The target is an acyltransferase from a Saprospiraceae bacterium.

Target sequence: MVYSQGQLEIGRNFFANRFASIVAHERISIGDNVSIGQFTTVLDHDHAVQKRENSDDIYLEGYHTAPVEIGDNVWIGNHCMVVRGVRIGNNVVVGAHTLVHKDVPDNCLIMGVPYKIIKKI

Starting nanobody, numbered sequentially: QVQLQESGGGLVQAGGSLRLSCAASGYTDSIAFMGWYRQAPGKEREFVAAILRGDFTLYADSVKGRFTISRDNAKNTVYLQMNSLKPEDTAVYYCAAHEDEDFAEEYWGQGTQVTVSS

Computed backbone of the complex, before any changes:
Amino acid sequence: MVYSQGQLEIGRNFFANRFASIVAHERISIGDNVSIGQFTTVLDHDHAVQKRENSDDIYLEGYHTAPVEIGDNVWIGNHCMVVRGVRIGNNVVVGAHTLVHKDVPDNCLIMGVPYKIIKKI
Amino acid sequence: QVQLQESGGGLVQAGGSLRLSCAASGYTDSIAFMGWYRQAPGKEREFVAAILRGDFTLYADSVKGRFTISRDNAKNTVYLQMNSLKPEDTAVYYCAAHEDEDFAEEYWGQGTQVTVSS
């Protein structure tokens, strides 16, 4: 599933497997030769949490956005989450069940929650 | 237990070609990642190329355009076609594999020597 209320740019040779979600409220850019596995989610936003006046009650209204960038030659496995504001470099492998919570340098294999660099590639 | 058997190394003159093979056995379903690393004397092991589930391929910058990785799905064997070989390609080439996409376990072959004479 791909939704865009902002800008969504995708390069050549892109593949997204069933039940993958890419949702842009500001900007998501994806380079060439990128594969995204089943049930993986890429979001450039999160709900803004608000407080009611003179209360401890909270409610959801609006979004905090930050652009997401994915480079060239990136393979993202099943059940991953790429959060807002993350830049993934070139030649990156993201193992299944990975939380991509911060920028990923070029030429590495990452996995885990939160991710750690497992090795260079 | 995944087991990896490499073959195809040898001595070749600069500009020549070699084809390495890595046959996998002992896996339960399929292999998510198969690839090649190399280690020259006195240097750290470095990535060369890999093929992932879905035939997604990756190459180190130093070998792009010269090396091609491919897979025979029927035999679960990975090939590295190395063309336009240079003396700096001289190394022990290791096959590596991860059975699952979580990359929790890593398997290595014994290595095969590639020597490129100038």

All structures and outcomes here are computed predictions, with no laboratory measurement behind them.

## Round 1

The binder receives proline in place of Arg53 (CDR2) and glutamine in place of Glu101 (CDR3). Arg53 forms a backbone hydrogen bond with target Trp75, while Glu101 touches Trp75 and pairs its backbone with that of target Ala96. The variant is predicted to bind more strongly than the starting design and becomes the working design.

Pro53 keeps the hydrogen bond and adds contact with Trp75, whereas Gln101 only grazes target His97. Binder Phe33 also reaches target Leu109 and Lys119, and binder Phe103 reaches target Met111. The added nonpolar contact may explain the gain, but neither replacement is isolated.

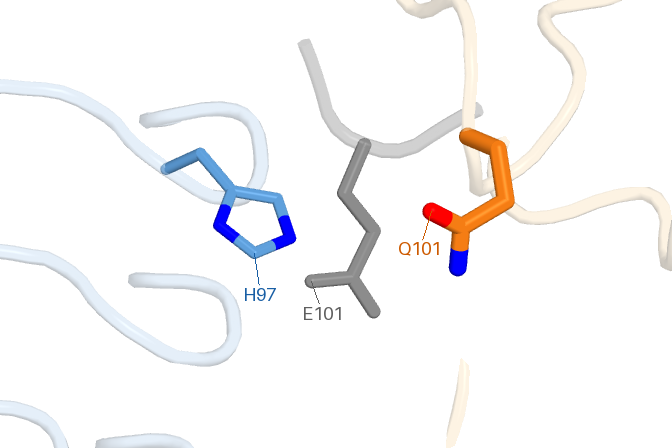
Glutamine in place of Glu101 near target His97, with the old side chain gray, the new one orange and the target blue. In every panel, a dashed line is a polar contact in that particular model; a bond that most other predictions lack is treated as absent in the text.

## Round 2

CDR3 takes proline in place of Glu99 and alanine in place of Glu105, neither of which steadily touches the target. The predicted effect is unfavorable, and both are dropped. The new residues make no steady contact either, so contacts do not explain the loss.

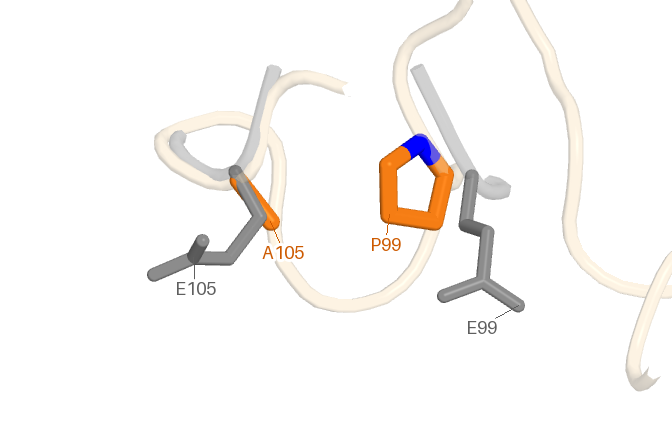
Proline in place of Glu99 and alanine in place of Glu105, with no target residue close enough to draw.

## Round 3

The replacement is leucine in place of Asp100, a CDR3 residue that grazes target Ala96. Judged against the working design, the predicted hold is far looser, and the variant is set aside.

Leu100 meets target Trp75, Leu109 and Met111 and forms a backbone hydrogen bond with Ala96. However, binder Phe103 loses target Gly95 and Leu109, and binder Phe33 loses target Lys119. Leucine may be competing with Phe103 for the same nonpolar patch.

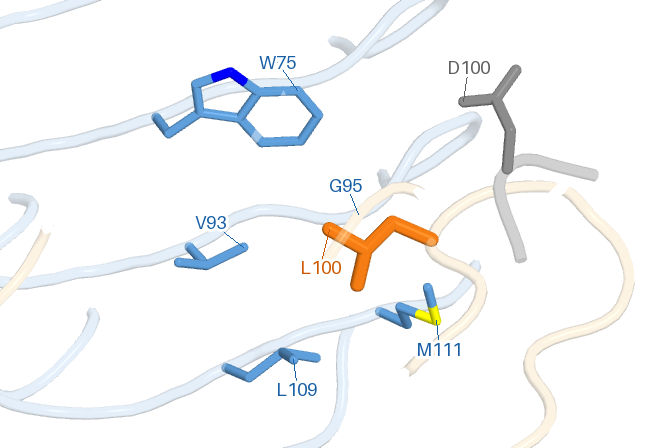
Leucine in place of Asp100, with target Trp75, Leu109 and Met111.

## Round 4

This round combines tyrosine in place of Leu58, methionine in place of Phe103 and glutamine in place of Glu106. On the target, Leu58 touches Asn73, Phe103 covers Trp75, Gly95, Leu109 and Met111, and Glu106 forms a salt bridge with Lys119. The set strongly disfavors predicted binding and is dropped.

No reliable binding geometry emerges. Removing both an aromatic ring and a complementary charge could be responsible.

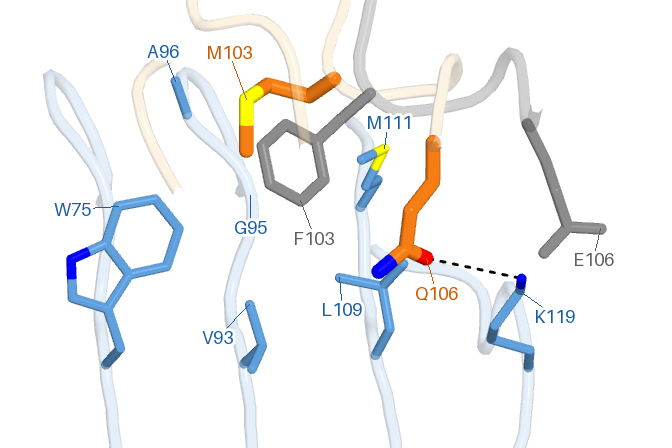
Methionine in place of Phe103 and glutamine in place of Glu106, with target Trp75, Leu109, Met111 and Lys119.

## Round 5

The variant has serine in place of Leu58, tryptophan in place of His98 and tyrosine in place of Glu106. Leu58 borders target Asn73, His98 touches target Leu109, and both His98 and Glu106 make polar contacts with target Lys119. It is predicted to bind far less strongly than the working design and is discarded.

Its placement is uncertain, though neither new aromatic residue can supply the lysine with a countercharge.

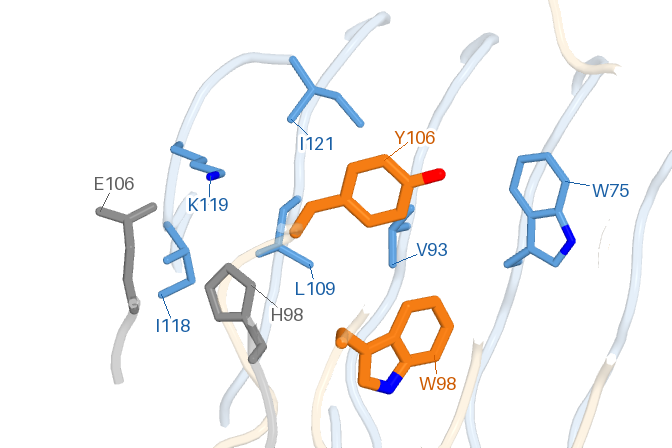
Tryptophan in place of His98 and tyrosine in place of Glu106, with target Leu109 and Lys119.

## Round 6

CDR3 takes proline in place of Phe103, whose ring lies against target Trp75, Gly95, Leu109 and Met111. The computed effect is strongly unfavorable, so phenylalanine stays.

Pro103 reaches only target Met111 and Ile118, while binder Phe33 shifts from target Lys119 to Ile121. Proline is probably too small to cover a patch that, in this design, relies on the larger ring.

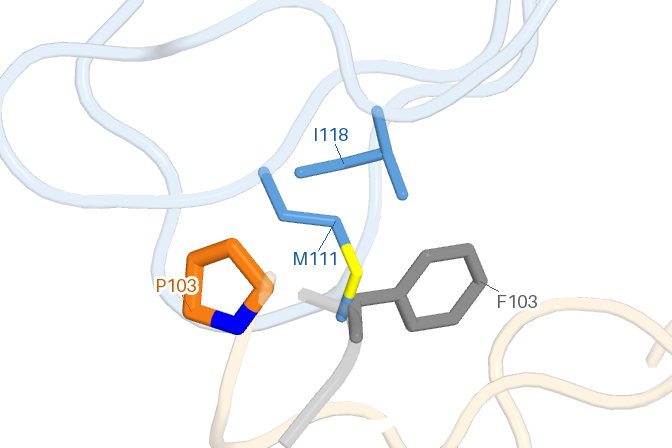
Proline in place of Phe103, with target Met111 and Ile118.

## Round 7

The binder receives tryptophan in place of Leu52, histidine in place of Phe56 and leucine in place of Phe103. All three original residues touch target Trp75; Leu52 also meets Val93, and Phe56 spans target Asn33, Val34, Ser35, Asn73 and Val74. The modelled hold is far looser than the working design's, and none is kept.

The complex is poorly defined, perhaps because so much of the packing around Trp75 changes at once.

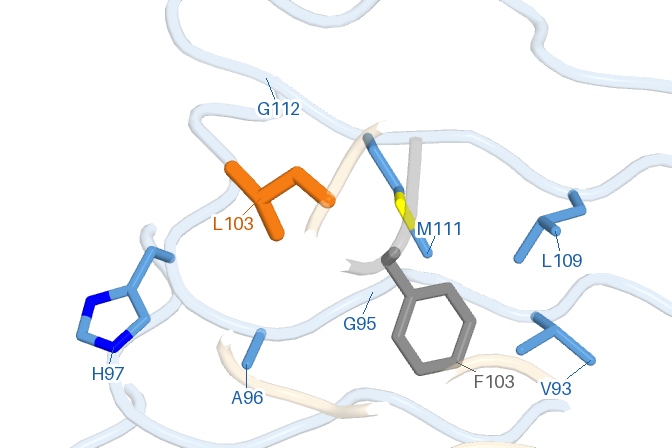
Leucine in place of Phe103, with target Val93, Leu109 and Met111.

## Round 8

The replacements are isoleucine in place of Phe33 (CDR1), tryptophan in place of His98 and asparagine in place of Ala104. Phe33 and His98 both contact target Leu109 and Lys119, while Ala104 brushes target Met111 and Ile118. Together they strongly disfavor predicted binding and are dropped.

No dependable arrangement is found. Tryptophan at 98 again appears in a losing variant and may be too bulky, but it is not tested alone.

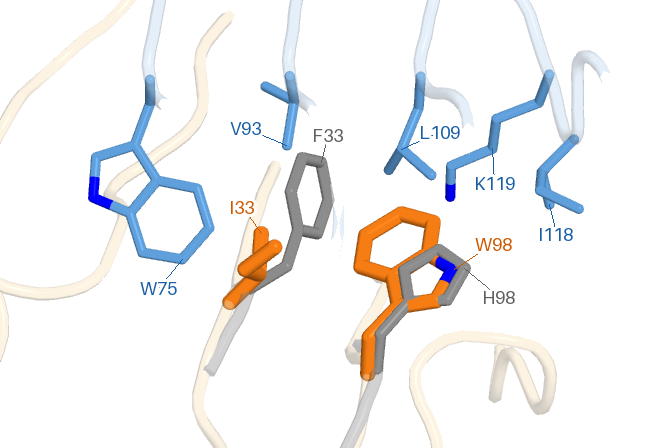
Tryptophan in place of His98 and isoleucine in place of Phe33, with target Leu109 and Lys119.

## Round 9

This variant carries leucine in place of Phe56, aspartate in place of His98 and tyrosine in place of Glu106. Phe56 bridges the target segments around Val34 and Val74, and the other two engage target Lys119. Predicted binding is far weaker, and the working design stands.

The binder cannot be placed with confidence. Aspartate offers the lysine a new negative charge, but any benefit seems insufficient to offset the other changes.

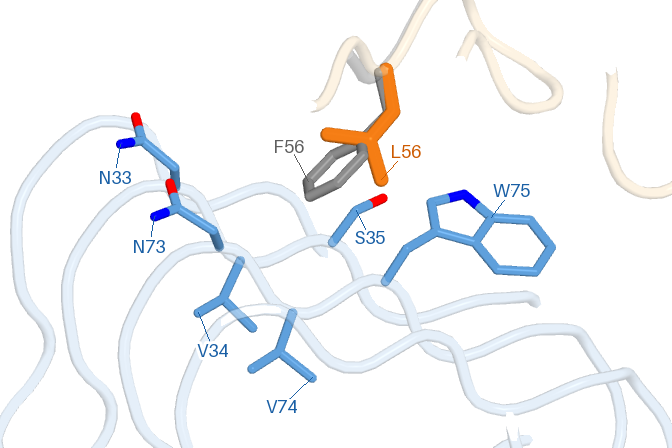
Leucine in place of Phe56, with target Asn33 to Ser35 and Asn73 to Trp75.

## Round 10

The binder takes leucine in place of Phe33, phenylalanine in place of Leu58 and proline in place of Asp100. On the target, Phe33 touches Leu109 and Lys119, Leu58 touches Asn73, and Asp100 skims Ala96. The predicted effect is strongly unfavorable, and the set is dropped.

The model gives no trustworthy contacts. Proline restricts the backbone and removes its amide hydrogen, which might disturb CDR3.

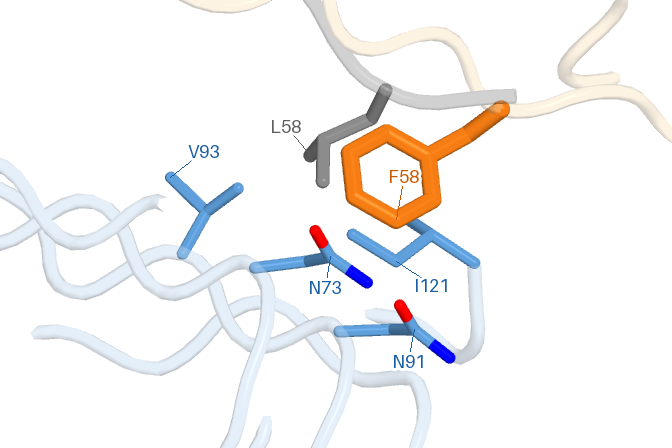
Phenylalanine in place of Leu58, with target Asn73, Asn91, Val93 and Ile121.

## Round 11

Phenylalanine in place of Leu58, beside target Asn73, is paired with leucine in place of Asp100, near target Ala96. The predicted hold is far looser than the working design's, and the pair is discarded.

Leu100 alone still gave a defined complex in round 3, whereas this variant does not, hinting that a ring fits poorly at 58.

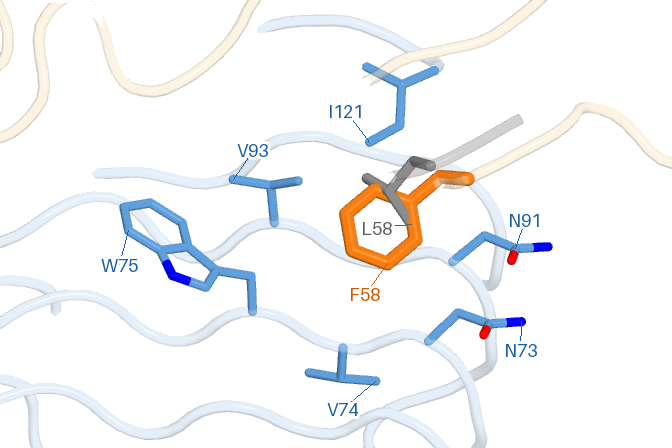
Phenylalanine in place of Leu58, with target Asn73, Trp75 and Val93.

## Round 12

CDR1 receives tyrosine in place of Ile31, which has no steady target contact. The replacement disfavors predicted binding and is not kept.

Tyr31 finds no steady partner either. Elsewhere, binder Gln101 gains target Trp75 and Ala96, binder Tyr37 moves its hydrogen bond from the target's Lys120 backbone to Lys119, and binder Phe33 and His98 lose their packing against Lys119. The cost therefore seems indirect.

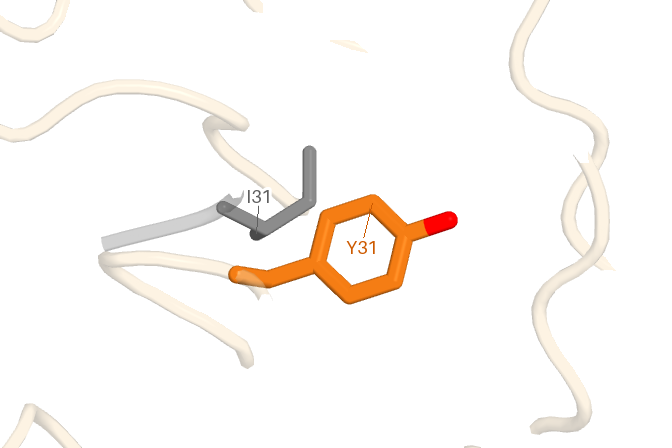
Tyrosine in place of Ile31, with no target residue close enough to draw.

## Round 13

The replacement is threonine in place of Phe56, the CDR2 ring that contacts target Asn33 to Ser35 and Asn73 to Trp75. The variant is predicted to bind far less strongly than the working design and is discarded.

This single change leaves the complex unresolved. A small polar side chain probably cannot span both target segments, in keeping with the losses in variants carrying histidine or leucine here.

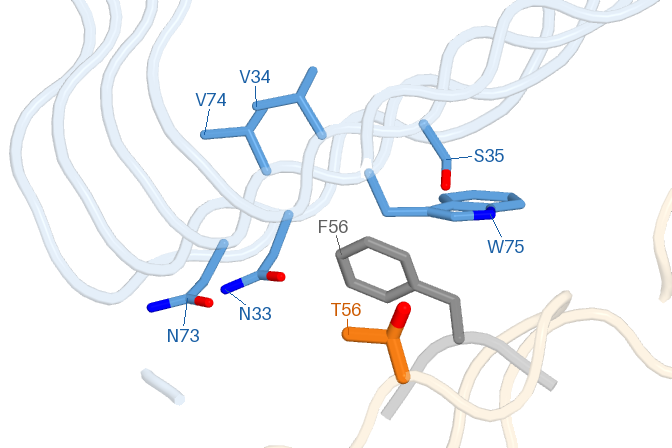
Threonine in place of Phe56, with target Asn33 to Ser35 and Asn73 to Trp75.

## Round 14

This round combines tyrosine in place of Ile31, phenylalanine in place of His98 and leucine in place of Asp100. Ile31 has no steady contact, His98 touches target Leu109 and hydrogen-bonds to Lys119, and Asp100 grazes target Ala96. The predicted effect is favorable, and all three enter the working design.

Tyr31 now lies against target Trp75, Asn78 and Ala96, hydrogen-bonding to the Asn78 backbone. Phe98 contacts Leu109 and Lys119 without the hydrogen bond. Leu100 meets target Trp75, Gly95 and Leu109 and pairs its backbone with Ala96. Binder Phe33 leaves Leu109 and Lys119 for target Ile121, and binder Tyr37 loses its packing against Lys119.

Tyr31 and Leu100 each lost alone, and Phe98 is untested alone. The three may cooperate to cover the nonpolar surface, so none can take sole credit.

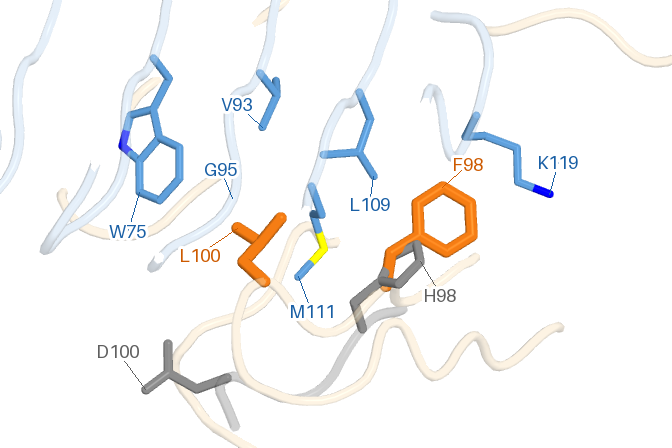
Leucine in place of Asp100 and phenylalanine in place of His98, with target Trp75, Leu109 and Lys119.

## Round 15

The binder takes isoleucine in place of Tyr31, glycine in place of Leu100 and glutamate in place of Gln101. Tyr31 and Leu100 both contact target Trp75 and Ala96, while Gln101 brushes Ala96 and Met111. The computed hold is far looser than the working design's, and the set is dropped.

No clear binding mode remains, plausibly because Trp75 loses two partners and glycine loosens the loop.

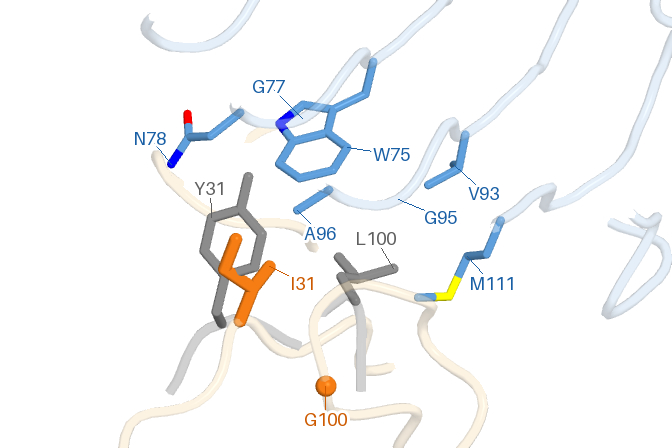
Glycine in place of Leu100 and isoleucine in place of Tyr31, with target Trp75, Asn78 and Ala96.

## Round 16

CDR3 again takes proline in place of Phe103, which now has no steady target contact. The replacement favors predicted binding and joins the working design.

Pro103 makes no steady contact either, so contacts do not explain the gain. Unlike in round 6, Leu100 already occupies the nonpolar patch, so the ring may be dispensable and proline may steady the loop.

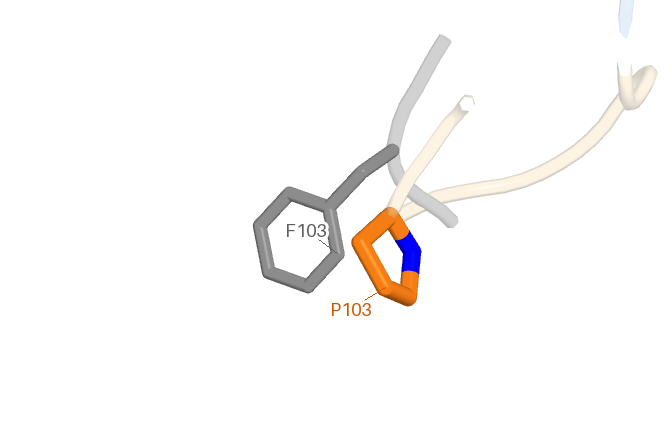
Proline in place of Phe103, with no target residue close enough to draw.

## Round 17

The variant has isoleucine in place of Tyr31, tyrosine in place of Phe33 and arginine in place of Pro53. On the target, Tyr31 contacts Trp75, Asn78 and Ala96, Phe33 contacts Val93 and Ile121, and Pro53 touches and hydrogen-bonds to Trp75. It is predicted to bind far less strongly than the working design and is discarded.

Its position is unreliable. Thinner packing around Trp75, or a hydroxyl beside nonpolar Val93, could contribute.

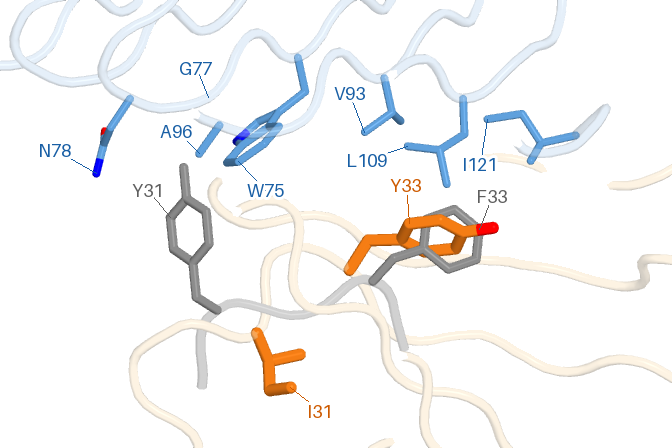
Tyrosine in place of Phe33 and isoleucine in place of Tyr31, with target Trp75, Asn78, Val93 and Ile121.

## Round 18

CDR3 receives arginine in place of Glu106, the salt-bridge partner of target Lys119. The predicted effect is strongly unfavorable, so glutamate stays.

No credible complex forms in the model. Arginine presumably turns attraction into repulsion, and the losing variants with glutamine or tyrosine here also lack the negative charge.

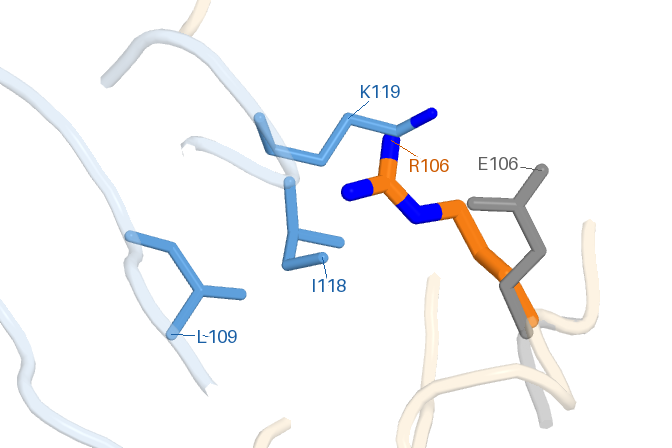
Arginine in place of Glu106, with target Leu109, Ile118 and Lys119.

## Round 19

The replacements are tryptophan in place of Pro53, isoleucine in place of Phe56 and isoleucine in place of Leu100. All three original residues touch target Trp75, and Leu100 also pairs its backbone with target Ala96. The predicted hold is far looser than the working design's, and none is kept.

The docking is uncertain. Losing Phe56 could suffice, given round 13, so little can be concluded about the other two.

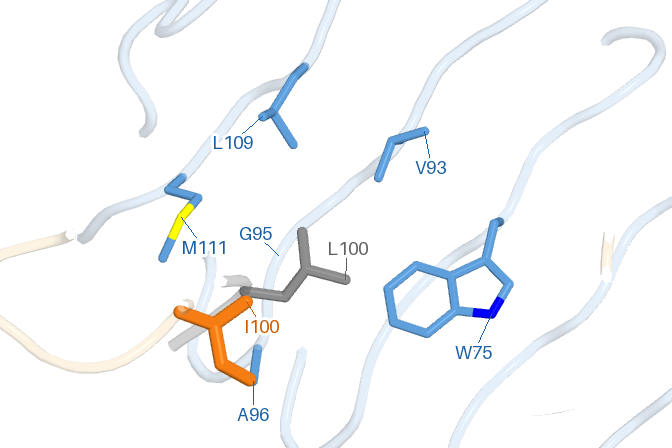
Isoleucine in place of Leu100, with target Trp75, Ala96 and Leu109.

## What the predictions favor

The best design overall comes from round 16 and carries Tyr31, Pro53, Phe98, Leu100, Gln101 and Pro103. It is predicted to bind far better than the starting design, with a confidently modelled interface.

Final sequence: QVQLQESGGGLVQAGGSLRLSCAASGYTDSYAFMGWYRQAPGKEREFVAAILPGDFTLYADSVKGRFTISRDNAKNTVYLQMNSLKPEDTAVYYCAAFELQDPAEEYWGQGTQVTVSS

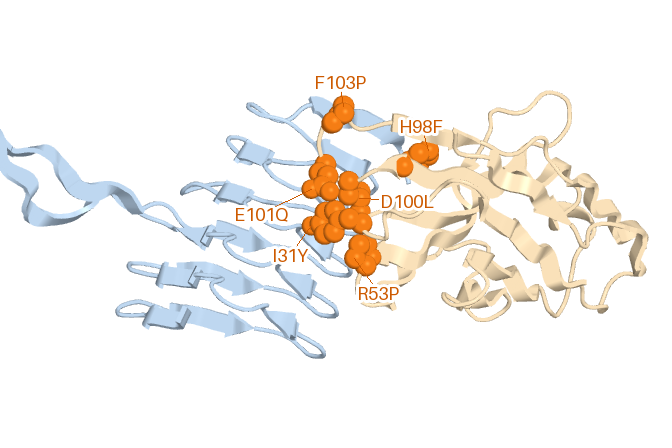
The final complex, with the target pale blue, the binder pale orange and side chains that differ from the start as orange spheres.

The predictions favor surrounding target Trp75 with aromatic and nonpolar side chains, here binder Tyr31, Leu52, Pro53, Phe56 and Leu100. Hydrogen bonds to target Trp75, Asn78 and Ala96 accompany this packing. Nearby, binder Leu58 meets target Asn73, binder Phe33 and Phe47 cover target Ile121, and binder Phe98 lies against target Leu109 and Lys119.

The clearest requirements are a broad aromatic ring at binder position 56 and a negative charge at 106, facing target Lys119. The predictions argue against a small polar residue at 56, a positive charge at 106 and, less certainly, a ring at 58 or tryptophan at 98. Other preferences depend on context: Tyr31 and Leu100 are favored only as a set with Phe98, and proline at 103 only once Phe103 no longer covers the target's nonpolar patch.